Engineer: The target is the cold shock-like protein CspA, from a family of small proteins that bind single-stranded nucleic acids. The binder is a nanobody.

Target sequence: MQTGIVKWFNDAKGFGFIKPDAGGDDLFAHFSEIRAEGFKSLQENQRVQFEVKNGPKGLQAANITPL

Starting design: QVQLVESGGGLVQAGDSLRLSCAASGRTSGTFFMGWFRQALGKEREFVAVIIWSVGYTYYTDSVKGRFTISRDNAKNTVYLQMNSLKPEDTAVYYCARMPADRGEYFELPSSYDYWGQGTQVTVSS

In silico complex, binder last:
Amino acid sequence: MQTGIVKWFNDAKGFGFIKPDAGGDDLFAHFSEIRAEGFKSLQENQRVQFEVKNGPKGLQAANITPL
Amino acid sequence: QVQLVESGGGLVQAGDSLRLSCAASGRTSGTFFMGWFRQALGKEREFVAVIIWSVGYTYYTDSVKGRFTISRDNAKNTVYLQMNSLKPEDTAVYYCARMPADRGEYFELPSSYDYWGQGTQVTVSS
Repeated sequence: MQTGIVKWFNDAKGFGFIKPDAGGDDLFAHFSEIRAEGFKSLQENQRVQFEVKNGPKGLQAANITPL
Repeated sequence: QVQLVESGGGLVQAGDSLRLSCAASGRTSGTFFMGWFRQALGKEREFVAVIIWSVGYTYYTDSVKGRFTISRDNAKNTVYLQMNSLKPEDTAVYYCARMPADRGEYFELPSSYDYWGQGTQVTVSS
């Protein structure tokens, strides 16, 4: 479980990128991984908690929870 | 520094298929997007397709959805554009481009891209 800051998120396209507090490359964040009620979105500079998922397409953010 | 070299353009008939390649050399680390743009005679360069290198996520302009497929080969540092069911209105110079993920929200804008190839001509006759 890691924390980070949303760099940007595009509601219309349903994805964005998170800068991990721990460093390293920015992580892809898909709307389907957002743990929120209703319309799943993130905002620039929003703090989040997340897991790093090592899937067949590479590393991305998973189980994203707004802080 | 990154260098991009397109290939695969040519003259084809409507309904034909063509595959463009874009070989990247130089520094390829980090999180980045690779895109294809096209510019028809007398028009501005327009977005065609994009792939997010790290995760393989793709997005297409409406006029090419279902006909064009962008893909990547990590081992060859190469991006492809498979163009099926070509139409005369697809006639253009096709450019490969690369941008950092920081500007990725604006992947449809040419100004977001740092590196460009020389372009390859695709001509589709009726």

Where does the nanobody sit?

Analyst: It covers an aromatic patch on the target's strands, made of W8, F15, F17 and F28, with the charged K7, K13, D25 and D26 around it. Numbering is sequential along each chain and follows no antibody scheme. Every effect described comes from a computed assessment of a predicted interface, so neither structures nor outcomes are measured.

Engineer: Binder V55, in CDR2, rests against target F28. What does V55Y do?

Analyst: It is predicted to be harmless, with no real gain. The tyrosine keeps F28, reaches target K57 and Q60, and hydrogen bonds to Q60. These extra contacts do not add up to a better design, so V55 stays.

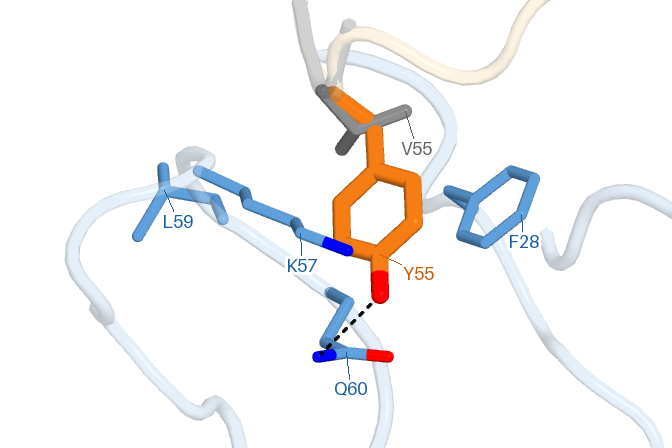
V55Y beside target F28, K57, L59 and Q60, with the old side chain gray, the new one orange and target residues blue. Only one of the repeated predictions is pictured each time, with dashes for its possible hydrogen bonds; the text goes by what most predictions agree on, which may be fewer bonds.

Engineer: In CDR3, G104 only grazes target W8. What about G104W?

Analyst: That substitution is predicted to be harmful. The variant has no reliable pose from which to read contacts. The loop may lack room for an indole, or may need glycine's backbone freedom.

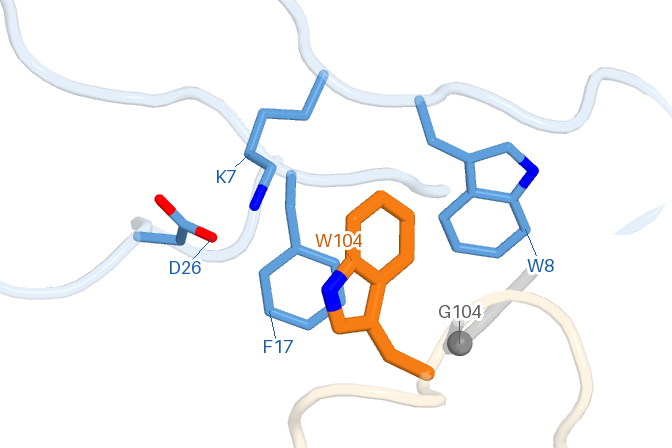
G104W with target K7, W8, F17 and D26.

Engineer: T31, in CDR1, touches target F17 and hydrogen bonds to the backbone of D26, while E105, in CDR3, lies against target W8 and N10. How does T31S/E105Q fare?

Analyst: The pair is predicted to be helpful, and both are carried forward. S31 keeps the backbone bond and leans on D26 in place of F17, and Q105 retains W8. Binder Y59 gains contact with target F15, while binder E108 loses its salt bridge to target K13. A smaller side chain or the removal of a charge could be responsible, but neither substitution can be credited alone.

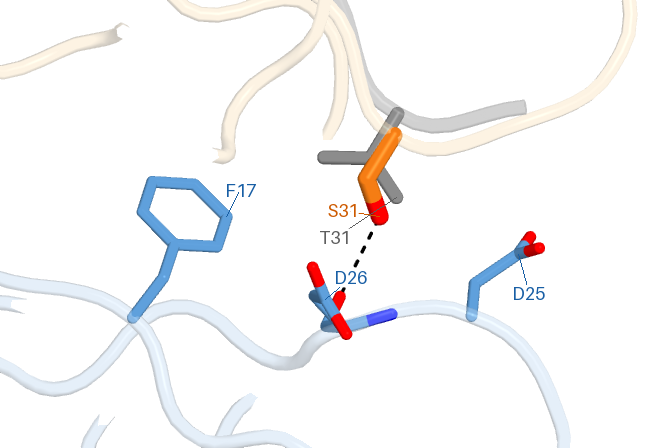
T31S with target F17, D25 and D26.

Engineer: With binder S31 now nestled against target D26 and bonded to its backbone, what happens with S31H?

Analyst: The prediction is that it is harmful, and the complex cannot be placed with confidence. An imidazole ring is probably too bulky for a spot that accommodates serine or threonine.

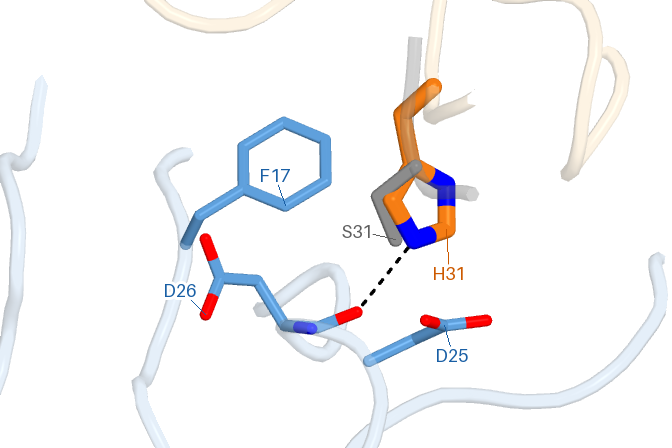
S31H with target F17, D25 and D26.

Engineer: S54, in CDR2, lightly brushes target F17, F28, K57 and G58. And S54Y?

Analyst: It is predicted to be harmful. No dependable pose emerges, so I can only infer that the space between those residues does not suit a large ring.

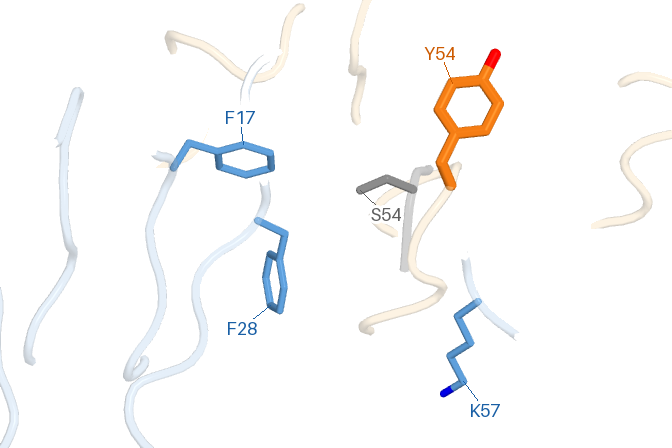
S54Y with target F17, F28 and K57.

Engineer: Y59, also in CDR2, sits against target K13 and F15. What comes of Y59F?

Analyst: This one is predicted to be helpful and joins the best design so far. Phenylalanine keeps both contacts, and binder D102 now also packs against target K7. The ring appears to do the work here, and dropping the hydroxyl may make it less costly to bury.

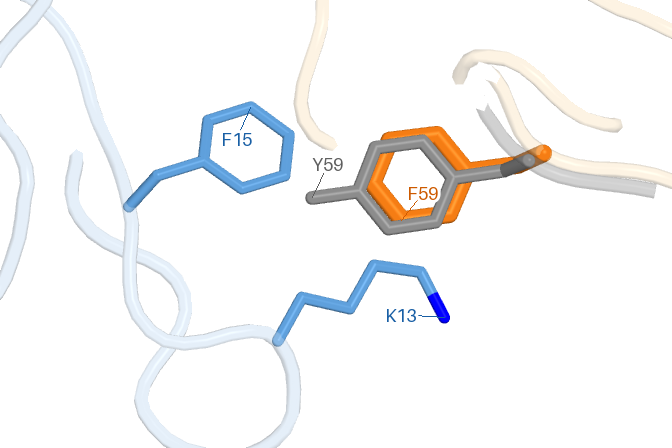
Y59F with target K13 and F15.

Engineer: L109, in CDR3, has no lasting contact with the target. Does L109R matter?

Analyst: It is predicted to be harmless, leaving things about level. Arginine finds no steady partner either, which probably explains the indifference. L109 is retained.

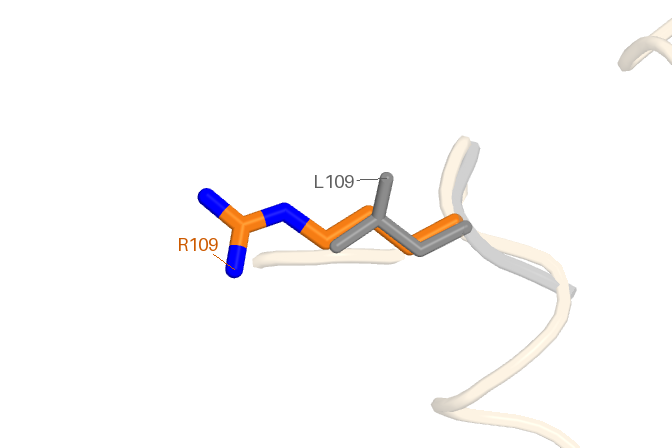
L109R, with no target residue close enough to draw.

Engineer: F33, in CDR1, meets target W8, F15 and F17. What is the effect of F33K?

Analyst: The substitution is predicted to be very harmful, and the variant has no trustworthy pose. It likely removes a ring that fits among three aromatics and puts a charge where water can hardly reach it.

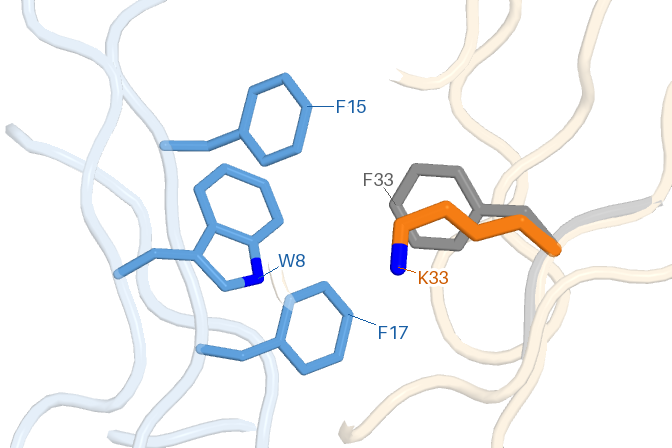
F33K, laid onto the earlier design's pose, with target W8, F15 and F17.

Engineer: D102, in CDR3, packs against target K7 and forms a salt bridge with it, but lies near the like charge of target D26. How about D102N?

Analyst: The swap is predicted to be harmless, though no improvement, so D102 stays. Asparagine only skims target K7, W8 and D26. Losing an attraction and a repulsion together may roughly cancel out.

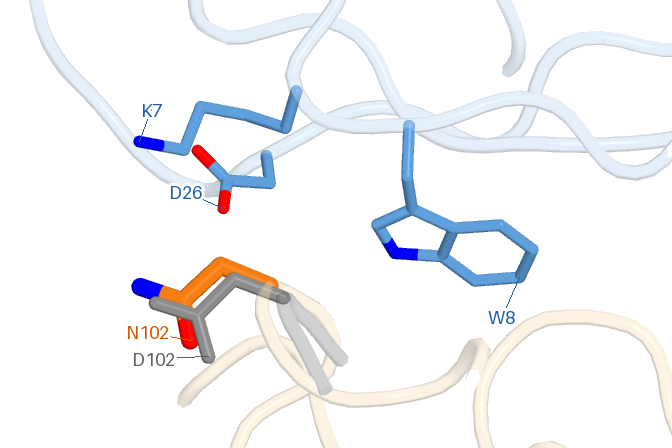
D102N with target K7, W8 and D26.

Engineer: Back at binder S54, with its faint contacts to target F17, F28, K57 and G58, what does S54D give?

Analyst: It is predicted to be harmful. Aspartate just grazes K57 and G58, forming no salt bridge, and binder S31 stops packing against target D26. Taken with the tyrosine result, this suggests the position prefers something small and uncharged.

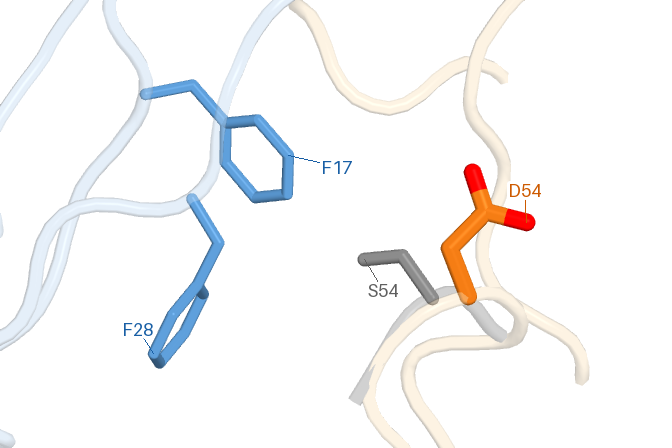
S54D with target F17 and F28.

Engineer: In the best design so far, Y57 of CDR2 leans on target F28. What about Y57L?

Analyst: Leucine is predicted to be helpful and is kept. It touches both F15 and F28 of the target, although binder D102 loses its salt bridge with target K7. A compact, branched hydrophobe may fit against the two rings better than tyrosine does.

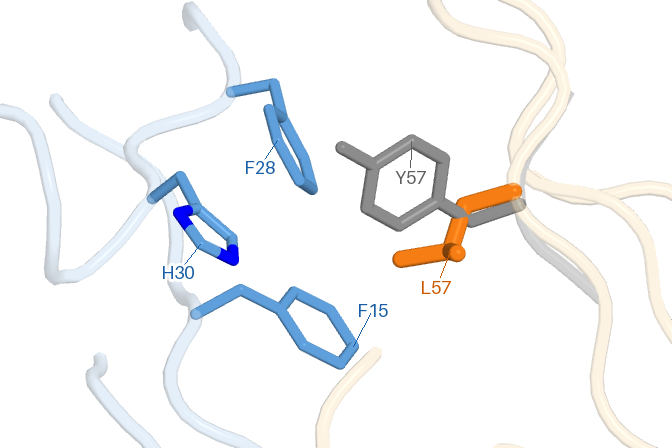
Y57L with target F15, F28 and H30.

Engineer: M99, in CDR3, makes no consistent contact with the target. How does M99I turn out?

Analyst: It is predicted to be helpful, giving a new best design so far. Isoleucine makes no steady contact either, so the contacts do not explain the gain. A stiffer, branched side chain might support the loop's shape.

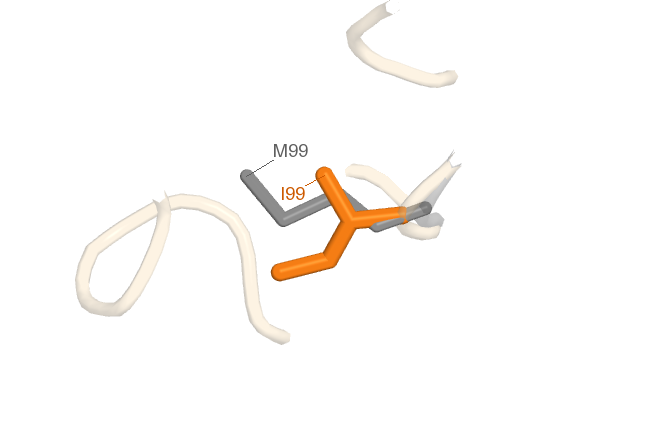
M99I, with no target residue near enough to show.

Engineer: Binder G104 is still at the fringe of target W8. What does G104S do?

Analyst: This is predicted to be very harmful. Serine touches W8 just as lightly, and binder S31 loses a contact it had with target D25. Since both a small and a large replacement do badly, the loop may need a backbone conformation that favors glycine.

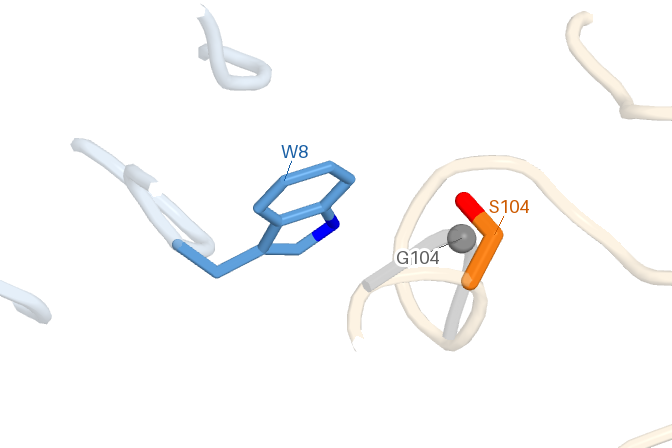
G104S with target W8.

Engineer: F107, in CDR3, lies along target K13. And F107L?

Analyst: It is predicted to be strongly harmful. Leucine hardly reaches K13, and binder S31 loses target D25, though binder D102 regains its salt bridge to target K7. A broad, flat ring probably covers the lysine's hydrocarbon stem in a way leucine cannot.

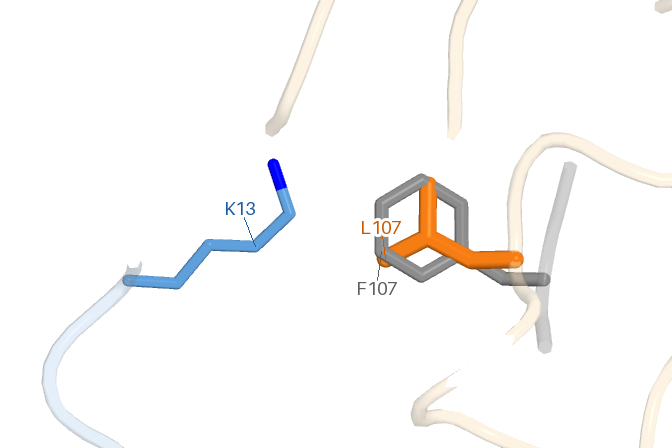
F107L with target K13.

Engineer: A101, in CDR3, touches target F17 and hydrogen bonds through its own backbone to target W8. What follows from A101L?

Analyst: The change is predicted to be very harmful. Leucine keeps both interactions and adds target D26, and the salt bridge from binder D102 to target K7 returns. However, binder S31 loses its packing against target D25 and D26 and its hydrogen bond. The larger side chain seems to displace CDR1 from that loop.

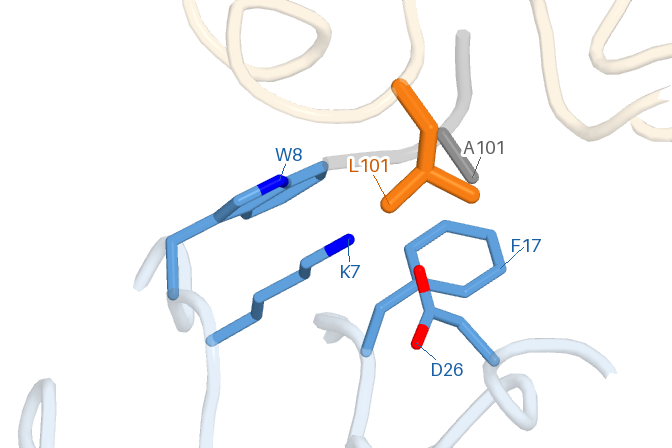
A101L with target K7, W8, F17 and D26.

Engineer: Binder F59 contacts target K13 and F15, and binder Q105 contacts target W8. How does F59Y/Q105R do?

Analyst: Together they are predicted to be harmful. Both positions keep those contacts, and arginine adds a salt bridge to target E44 and a hydrogen bond to the backbone of target F9. Elsewhere, binder S31, I52 and L57 lose target D25, F28 and F15, respectively. That lost packing may outweigh the polar gains, but this variant cannot separate the two substitutions.

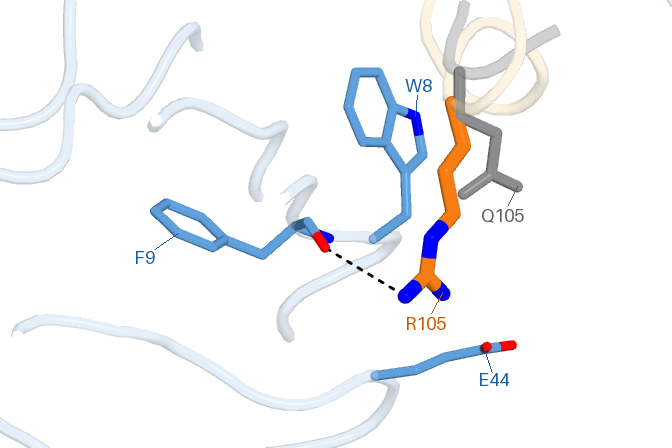
Q105R in the paired variant, with target W8, F9 and E44.

Engineer: And Q105R alone, starting again from the glutamine against target W8?

Analyst: By itself it is also predicted to be harmful. Arginine keeps W8 and bridges to target E44, while binder S31 again loses target D25. Reaching for E44 may shift the binder away from a better fit.

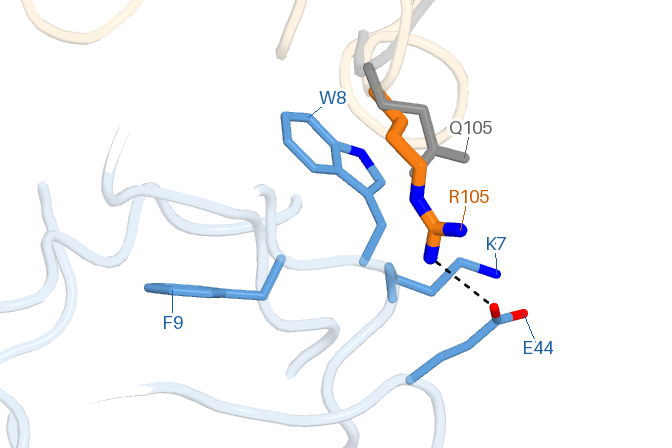
Q105R with target K7, W8, F9 and E44.

Engineer: G30, in CDR1, makes only glancing contact with target D25. What about G30Y?

Analyst: Tyrosine there is predicted to be harmful. Its backbone hydrogen bonds to D25, and binder S29 gains a bond to the same residue, so the contacts do not account for the setback.

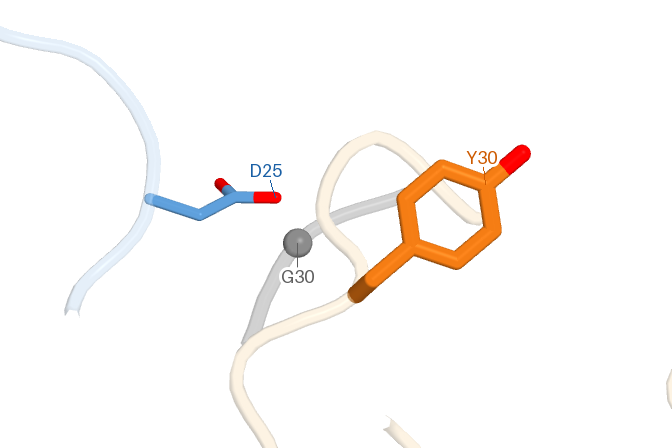
G30Y with target D25.

Engineer: What does G30S do at that same glycine on the edge of target D25?

Analyst: It too is predicted to be harmful. Serine bonds to D25 through both backbone and side chain, but binder S31 no longer packs against target D26. With either replacement, the loss of glycine's flexibility may cost more than the new bonds return.

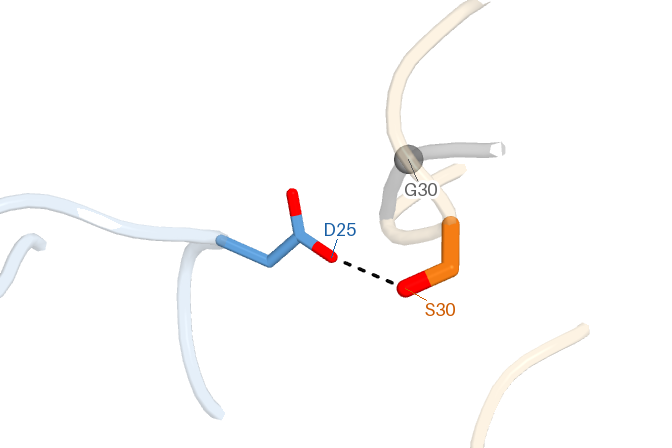
G30S with target D25.

Engineer: Which design comes out best overall?

Analyst: The one carrying T31S/Y57L/Y59F/M99I/E105Q. It is predicted to be far better than the start, with moderate confidence in its modelled interface.

Final design: QVQLVESGGGLVQAGDSLRLSCAASGRTSGSFFMGWFRQALGKEREFVAVIIWSVGLTFYTDSVKGRFTISRDNAKNTVYLQMNSLKPEDTAVYYCARIPADRGQYFELPSSYDYWGQGTQVTVSS

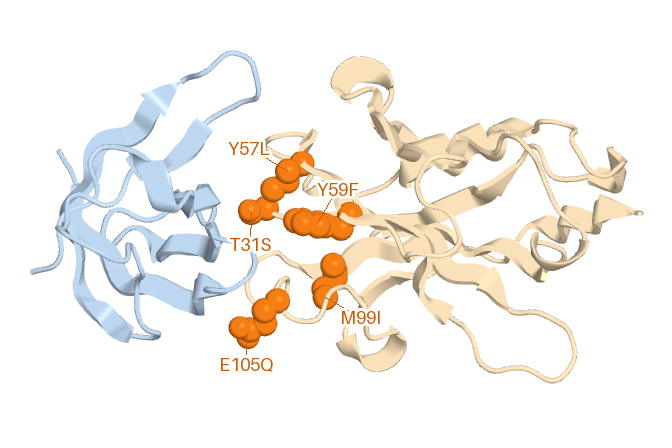
The whole final complex, with the target pale blue, the binder pale orange and side chains that differ from the start as orange spheres.

Engineer: So what does this target want from a binder?

Analyst: The predictions favor well-fitted hydrophobic cover for its aromatic patch. Binder F33 meets target W8 and F17, while binder I52, V55 and L57 share target F28, with I52 and L57 also on F15. Leucine is preferred to tyrosine at binder position 57, and phenylalanine is favored at 59 and 107, both against target K13.

Around that core, they favor small binder residues: S31 bonded to the backbone of target D26, A101 bonded to target W8, serine at 54, and glycine at 30 and 104. Isoleucine is favored at 99 despite having no steady target contact. Glutamine is preferred to arginine at 105, though its gain over glutamate appears only alongside T31S.

They argue against lysine in place of the ring at 33, bulk or negative charge at 54, and enlarging the other small residues. Extra hydrogen bonds and salt bridges at the rim are a poor guide, since several variants gain them and still fare worse, often while losing packing elsewhere.